Designing a minibinder against the RRM domain of yeast HRB1

An exposed tryptophan among charged side chains poses a mixed chemical problem: a binder must cover a broad, mostly nonpolar ring while finding partners for the polar groups it takes out of water. This site on an RNA recognition motif (RRM) of HRB1, an SR-type shuttling mRNA binding protein from Saccharomyces cerevisiae, spreads that problem across a helix, a strand and a loop rich in glycine and aspartate.

The target sequence is: HEVIVKNLPASVNWQALKDIFKECGNVAHADVELDGDGVSTGSGTVSFYDIKDLHRAIEKYNGYSIEGNVLDVKSKES

The 76-residue minibinder starts as: QSALERLKREFFRIQFRNYGSPFRRDLRFIRRRVRRRNPGASKAEIRRLIRREQARYLQEIYDYFEDDFEQFLAQQ

Here is the predicted structure of the unmutated complex.
Amino acid sequence: HEVIVKNLPASVNWQALKDIFKECGNVAHADVELDGDGVSTGSGTVSFYDIKDLHRAIEKYNGYSIEGNVLDVKSKES
Amino acid sequence: QSALERLKREFFRIQFRNYGSPFRRDLRFIRRRVRRRNPGASKAEIRRLIRREQARYLQEIYDYFEDDFEQFLAQQ
């Protein structure tokens, strides 16, 4: 049960991403994509154990603003 | 060794296992960044800088997991 998160501020590392989404439920994994220099691309993934927490995460954080960045949070496409 | 200390050790072991891939990646980028930013430095200087930066990162991760453990306990 994964969401893809886009437009994350550069200040949000994988620890911060985990902490943000912990508000929605039990986070199984979180990571932020880095370029070849170790700099965030603004994209990340978060997985939950429970599908209800995934839906809660989308409701809460899609369109949410962090440091002036409006987040795009969607379920991972099959 | 108390039961709490044993529980904390097990919690940390699980966290490092679950987040091992991003953790190891961050350590590798620290090494690359140090080399990139110090092109004229000696081999010994580079090694010293890498150790210092990686130790700082490890302490940050340890502090993060300790805080996470305290939140875990509060939910029990």
């Amino acid at each position: 049960h994964e969401v893809i998160v886009k437009n994350l501020p550069a200040s949000v590392n994988w620890q911060a991403l985990k902490d943000i989404f912990k508000e929605c439920g039990n986070v199984a994994h979180a990571d932020v994509e880095l370029d070849g220099d170790g700099v965030s691309t603004g994209s990340g993934t978060v997985s939950f154990y429970d599908i209800k927490d995934l839906h809660r995460a989308i409701e809460k954080y899609n369109g949410y603003s962090i440091e002036g960045n409006v987040l795009d949070v969607k379920s991972k496409e099959s | 060794q108390s039961a709490l200390e044993r529980l904390k050790r097990e919690f940390f072991r699980i966290q490092f296992r679950n987040y091992g891939s991003p953790f190891r990646r961050d350590l590798r980028f620290i090494r690359r960044r140090v080399r990139r930013r110090n092109p004229g430095a000696s081999k010994a200087e580079i090694r010293r800088l890498i150790r210092r930066e990686q130790a700082r990162y490890l302490q940050e991760i340890y502090d993060y997991f300790e805080d996470d453990f305290e939140q875990f306990l509060a939910q029990q």

All structures and binding effects described here are computed rather than measured.

In the starting model, two binder helices meet around the target's Trp14. From the first, Tyr19 and Pro22 lie against the tryptophan and the nearby strand, Asp26 hydrogen bonds to the tryptophan, Arg25 pairs with target Asp31, and Phe29 covers the loop. From the second, Ile61 and Phe65 also touch Trp14, Tyr64 hydrogen bonds to target Gln15 and Asp19, and Asp68 forms salt bridges with target Lys18 and Lys22. Each variant is compared with the parent sequence, meaning the best design so far.

The mutation F23I, in the first helix, is predicted to strengthen binding greatly. Phe23 has no consistent contact with the target, whereas Ile23 rests against target Trp14. The smaller, branched side chain may fit beside the indole where a phenyl ring cannot. Binder Arg25 also gains a hydrogen bond to the backbone of target Val32, so the benefit may extend beyond the mutated position. Ile23 becomes part of the parent sequence.

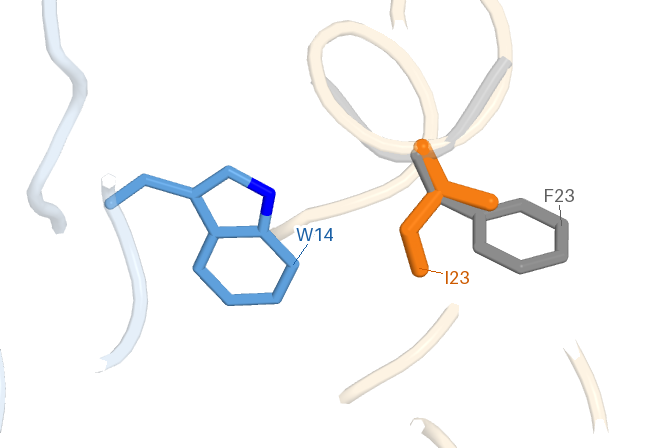
F23I beside target Trp14, with the old side chain in gray, the new one in orange and the target in blue. Here and below, any dashes link polar atoms that lie close in one sampled model; the text goes by what most predictions agree on, which may be fewer bonds.

The Y19T variant ranks far lower and is discarded. Binder Tyr19 spans Trp14 and Lys18 on the target's helix and His29 and Ala30 on its strand, but threonine reaches only Trp14. Losing that span probably costs more than is recovered elsewhere, where binder Gln15 gains a hydrogen bond to target Lys18 and binder Tyr64 meets Trp14.

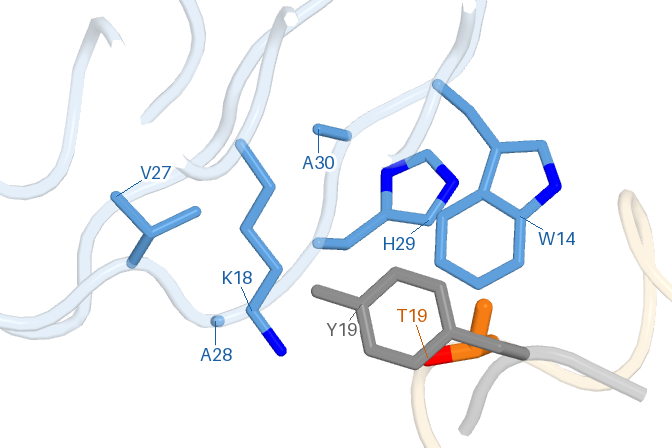
Y19T with target Trp14, Lys18, His29 and Ala30.

P22H is predicted to be neutral, so proline stays. Histidine keeps the proline's contacts with target Trp14 and Asp31 and adds hydrogen bonds to Asp31 and the Ala30 backbone. However, binder Tyr19, Ile23 and Tyr64 lose their packing against target Ala30, Trp14 and Lys18, respectively. The new bonds and the lost packing may roughly cancel.

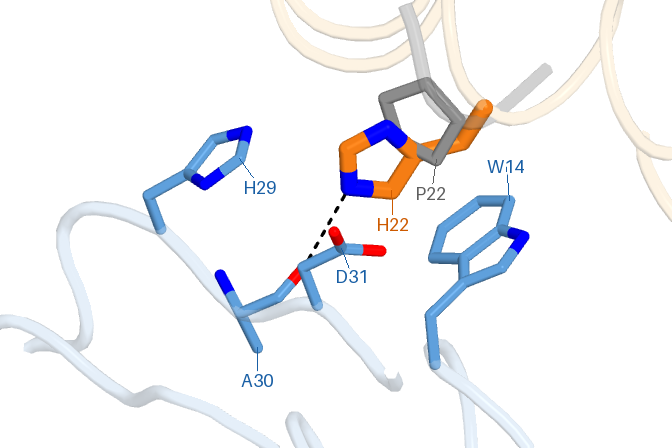
P22H among target Trp14, His29, Ala30 and Asp31.

With D26I, predicted affinity decreases sharply, and the mutation is dropped. The carboxylate of binder Asp26 can accept a hydrogen bond from the indole NH of target Trp14. Isoleucine cannot, and it only grazes target Leu34. Binder Arg25 also loses its hold on target Val32 and Leu34. New contacts to Trp14, a hydrogen bond from binder Tyr57 and packing from Tyr64, apparently fail to compensate.

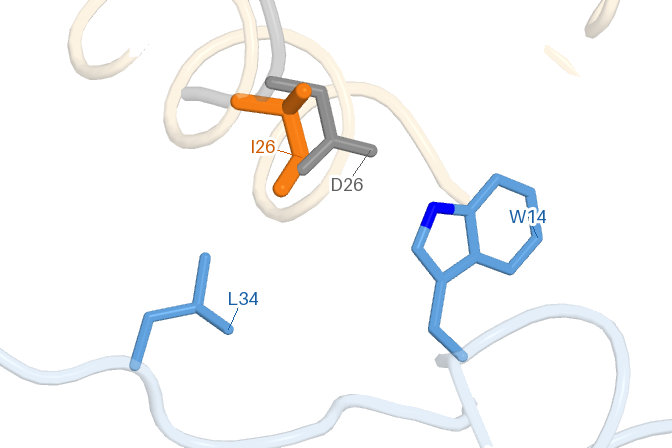
D26I near target Trp14 and Leu34.

Y19N is predicted to be strongly deleterious, and the parent sequence keeps its tyrosine. Like threonine, asparagine retains target Trp14 but gives up Lys18, His29 and Ala30. Hydrogen bonds also disappear between the binder's Asn18 backbone and target His29, and between binder Gln71 and target Lys22. Both substitutions suggest that a short polar group cannot replace the reach and flat surface of the ring.

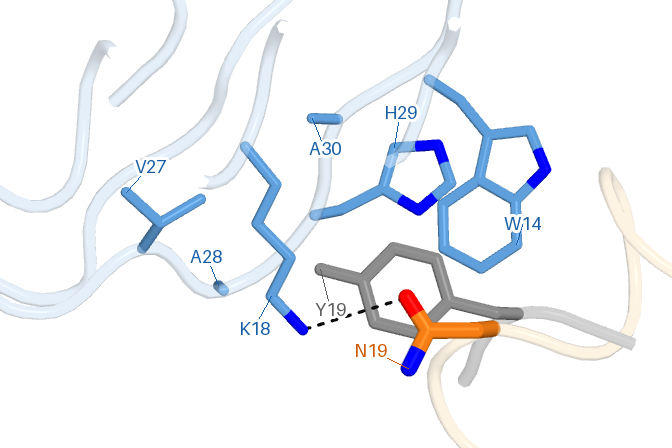
Y19N with target Trp14, Lys18 and the stretch from Val27 to Ala30.

The mutation D26L is predicted to weaken binding greatly and is set aside. Leucine forfeits the hydrogen bond to target Trp14 and makes only glancing contact with Leu34, although binder Tyr64 again meets the tryptophan. This time binder Arg25 keeps its contacts, which points more directly to the lost aspartate bond as the cause.

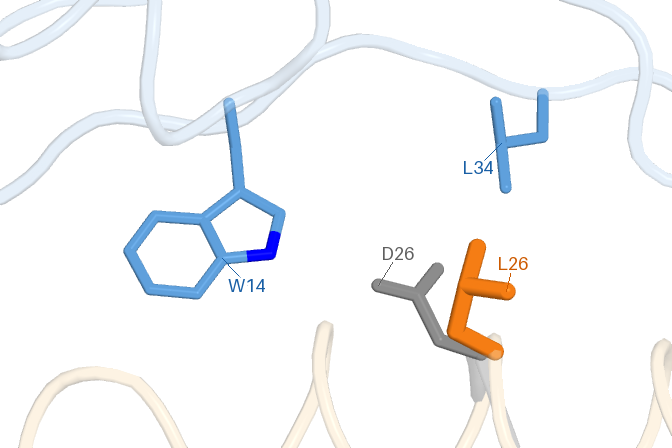
D26L alongside target Trp14 and Leu34.

F29S ranks far below the parent sequence, which is retained. Binder Phe29 lies across Leu34, Gly36, Asp37 and Gly38 of the target's loop, while serine makes no lasting contact. Glycines leave the backbone accessible to a large side chain, and uncovering this surface probably explains the penalty.

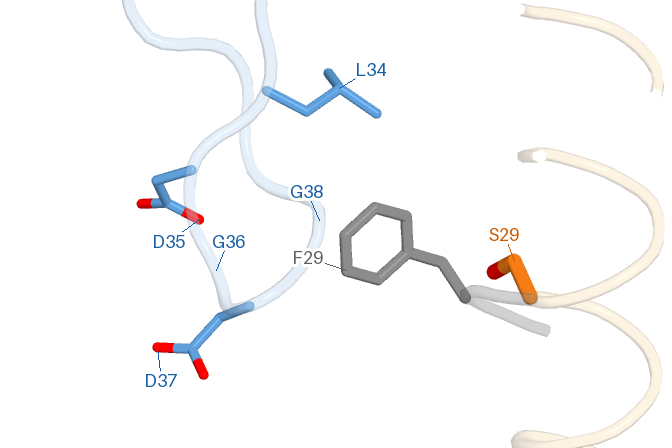
F29S at the target loop from Leu34 to Gly38.

Predicted affinity is essentially unchanged by N18L, which is not adopted. Binder residue 18 hydrogen bonds to target His29 through its backbone, so leucine can make the same bond as asparagine. Binder Tyr19 loses its contact with target Ala30, at little apparent cost.

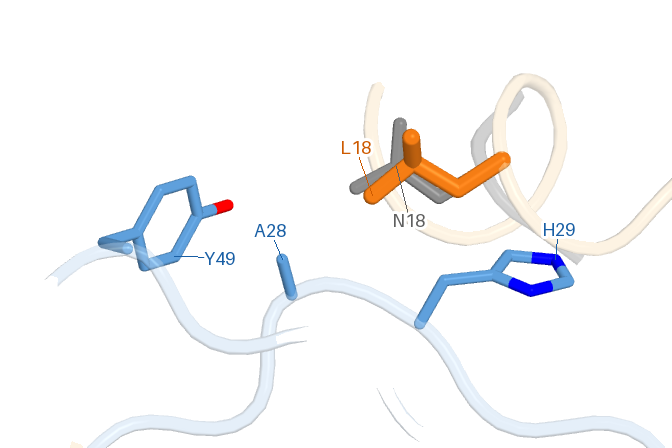
N18L near target Ala28, His29 and Tyr49.

D26T brings a large decrease in predicted affinity, so aspartate remains. Threonine loses the bond to target Trp14 and finds no stable partner. Binder Phe29 also loses target Gly36 and Asp37, while binder Tyr64 once more gains Trp14. Polarity alone seems insufficient at position 26, where the reach or charge of the carboxylate probably matters.

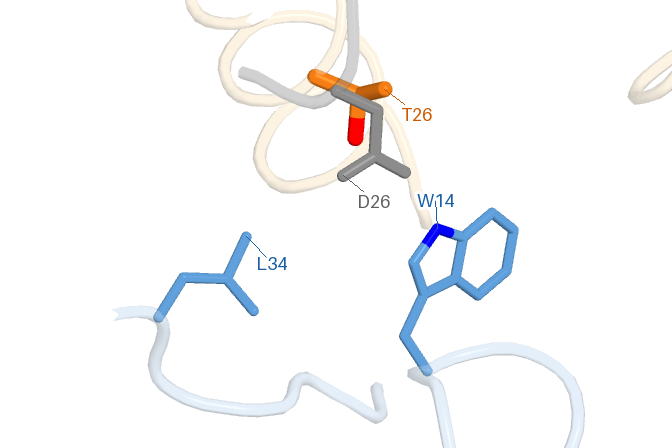
D26T with target Trp14 and Leu34.

The N18Y variant ranks much lower and is not carried forward. Tyrosine only brushes target His29 and Tyr49, and the backbone hydrogen bond to His29 is gone. Binder Tyr19, Pro22 and Arg25 also lose contacts with Ala30, Asp31 and Val32, respectively, along the target's strand. Since leucine is tolerated here, the bulkier ring may be disturbing how the first helix sits.

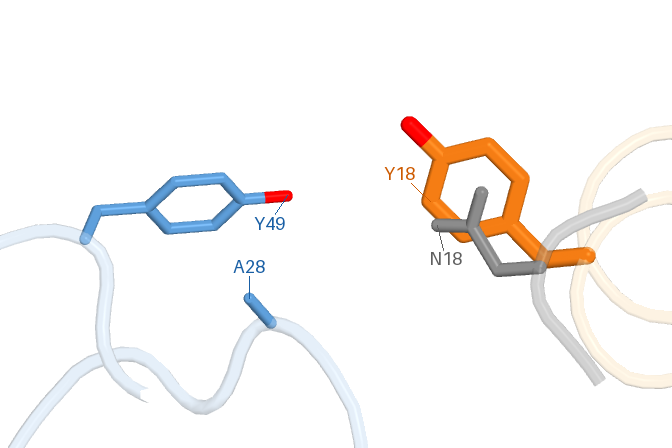
N18Y beside target Ala28 and Tyr49.

P22M ranks about level with the parent sequence and is not kept. Methionine preserves the contacts with target Trp14 and Asp31 and extends to His29. It offers no hydrogen bond to this polar patch, and extra packing alone appears to add little.

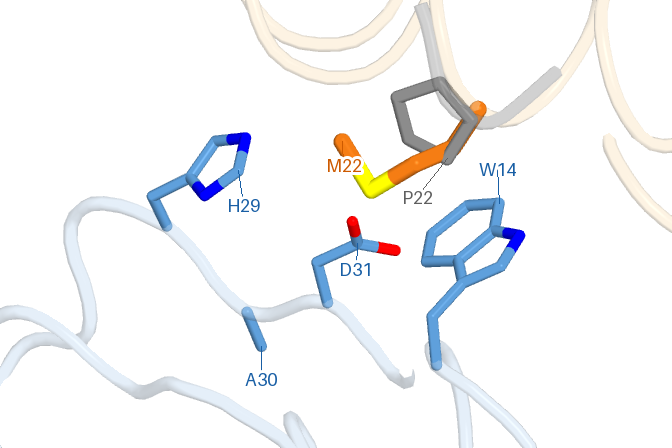
P22M with target Trp14, His29, Ala30 and Asp31.

The mutation P22N is predicted to strengthen binding. Asparagine sits against target Trp14 and Asp31 as proline does, and adds hydrogen bonds to His29, Asp31 and the Ala30 backbone. Its compact amide both donates and accepts, which plausibly lets it satisfy the strand without the packing losses seen with histidine. Asn22 joins Ile23 in the parent sequence.

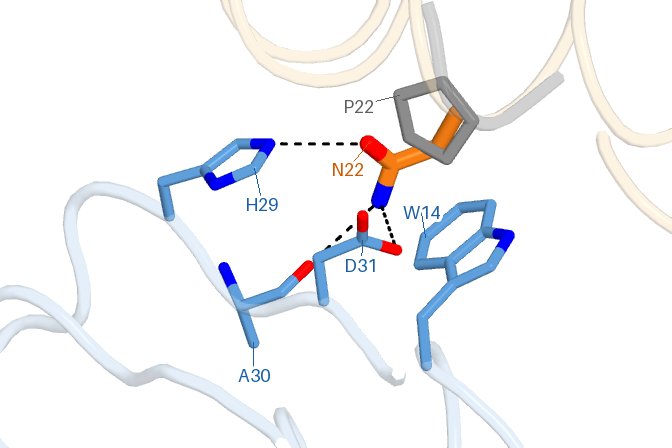
P22N among target Trp14, His29, Ala30 and Asp31.

Against this new parent sequence, N22T is predicted to be highly deleterious and is rejected. Threonine still touches target Trp14 and bonds to His29, but loses Asp31 and the bond to the Ala30 backbone, which binder Tyr19 now makes instead. A single hydroxyl probably cannot bridge the partners that the amide reaches.

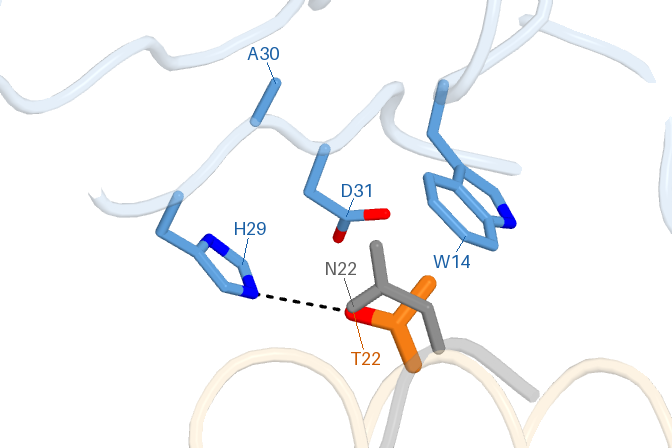
N22T with target Trp14, His29, Ala30 and Asp31.

F65L, in the second helix, leaves predicted affinity about the same, and phenylalanine stays. Leucine loses the contact with target Trp14, while binder Tyr19 gains a hydrogen bond to the target's Ala30 backbone and binder Ile61 meets target Gln15. Either these gains offset the loss or Phe65 contributes little.

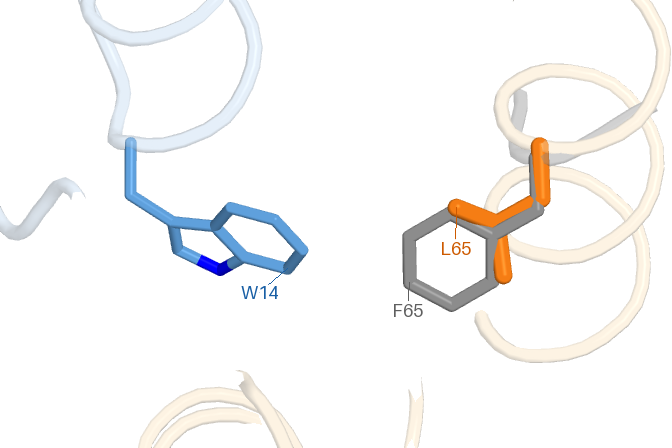
F65L near target Trp14.

E60S, also in the second helix, is predicted to be neutral and is not taken up. Neither glutamate nor serine engages the target consistently, which fits the absence of an effect.

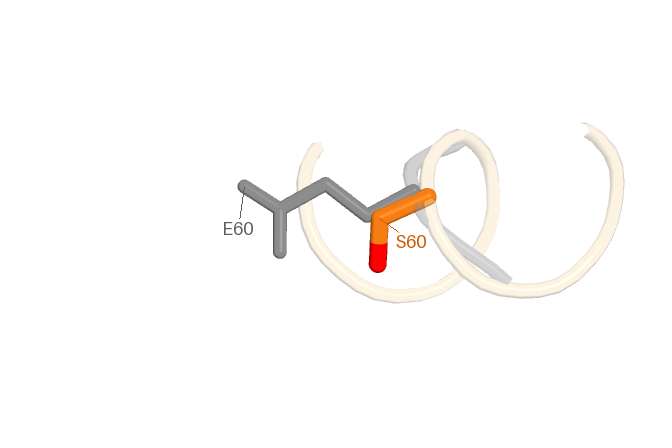
E60S, with no target residue close enough to be drawn.

The F29M variant ranks about the same, leaving the parent sequence unchanged. Of the phenylalanine's contacts along the target loop, methionine keeps only Gly38, so the contacts do not readily explain the tolerance. The contrast with serine suggests that a sizeable hydrophobic side chain matters more here than aromaticity.

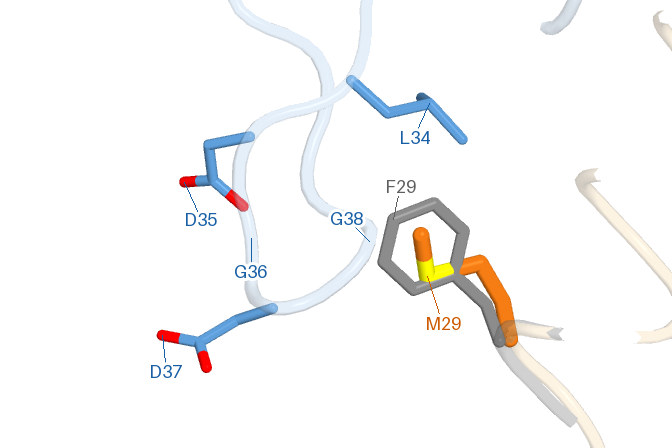
F29M at the target loop from Leu34 to Gly38.

The best design overall carries F23I and P22N. It ranks far higher than the starting design, and its interface is predicted with confidence.

Its sequence is: QSALERLKREFFRIQFRNYGSNIRRDLRFIRRRVRRRNPGASKAEIRRLIRREQARYLQEIYDYFEDDFEQFLAQQ

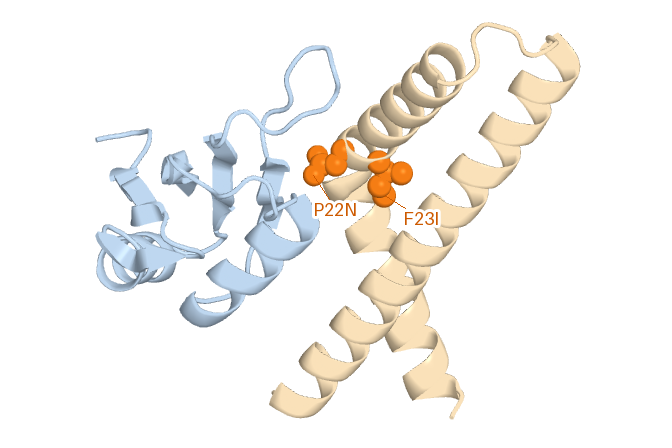
The final complex, with the target in pale blue, the binder in pale orange and the side chains changed by F23I and P22N as orange spheres.

The predictions favor a binder that surrounds target Trp14 with packing and also gives it a hydrogen bond partner. Binder position 19 is best served by tyrosine, which spans the target's helix and strand, and position 26 by aspartate. Isoleucine is preferred to phenylalanine at 23, although its contact with Trp14 does not persist in the final model, so its benefit may be partly indirect. Asparagine at 22 suits the polar strand from target His29 to Asp31, and phenylalanine or methionine at 29 suits the loop. Binder Arg25, Tyr64, Asp68 and Gln71 meet the target's surrounding charges, though no variant tests them directly.

The predictions disfavor short polar residues at binder positions 19 and 29, aliphatic residues or threonine at 26, threonine in place of Asn22, and a bulky tyrosine at 18. Leucine at 18 or 65 and serine at 60 are tolerated, with no predicted gain.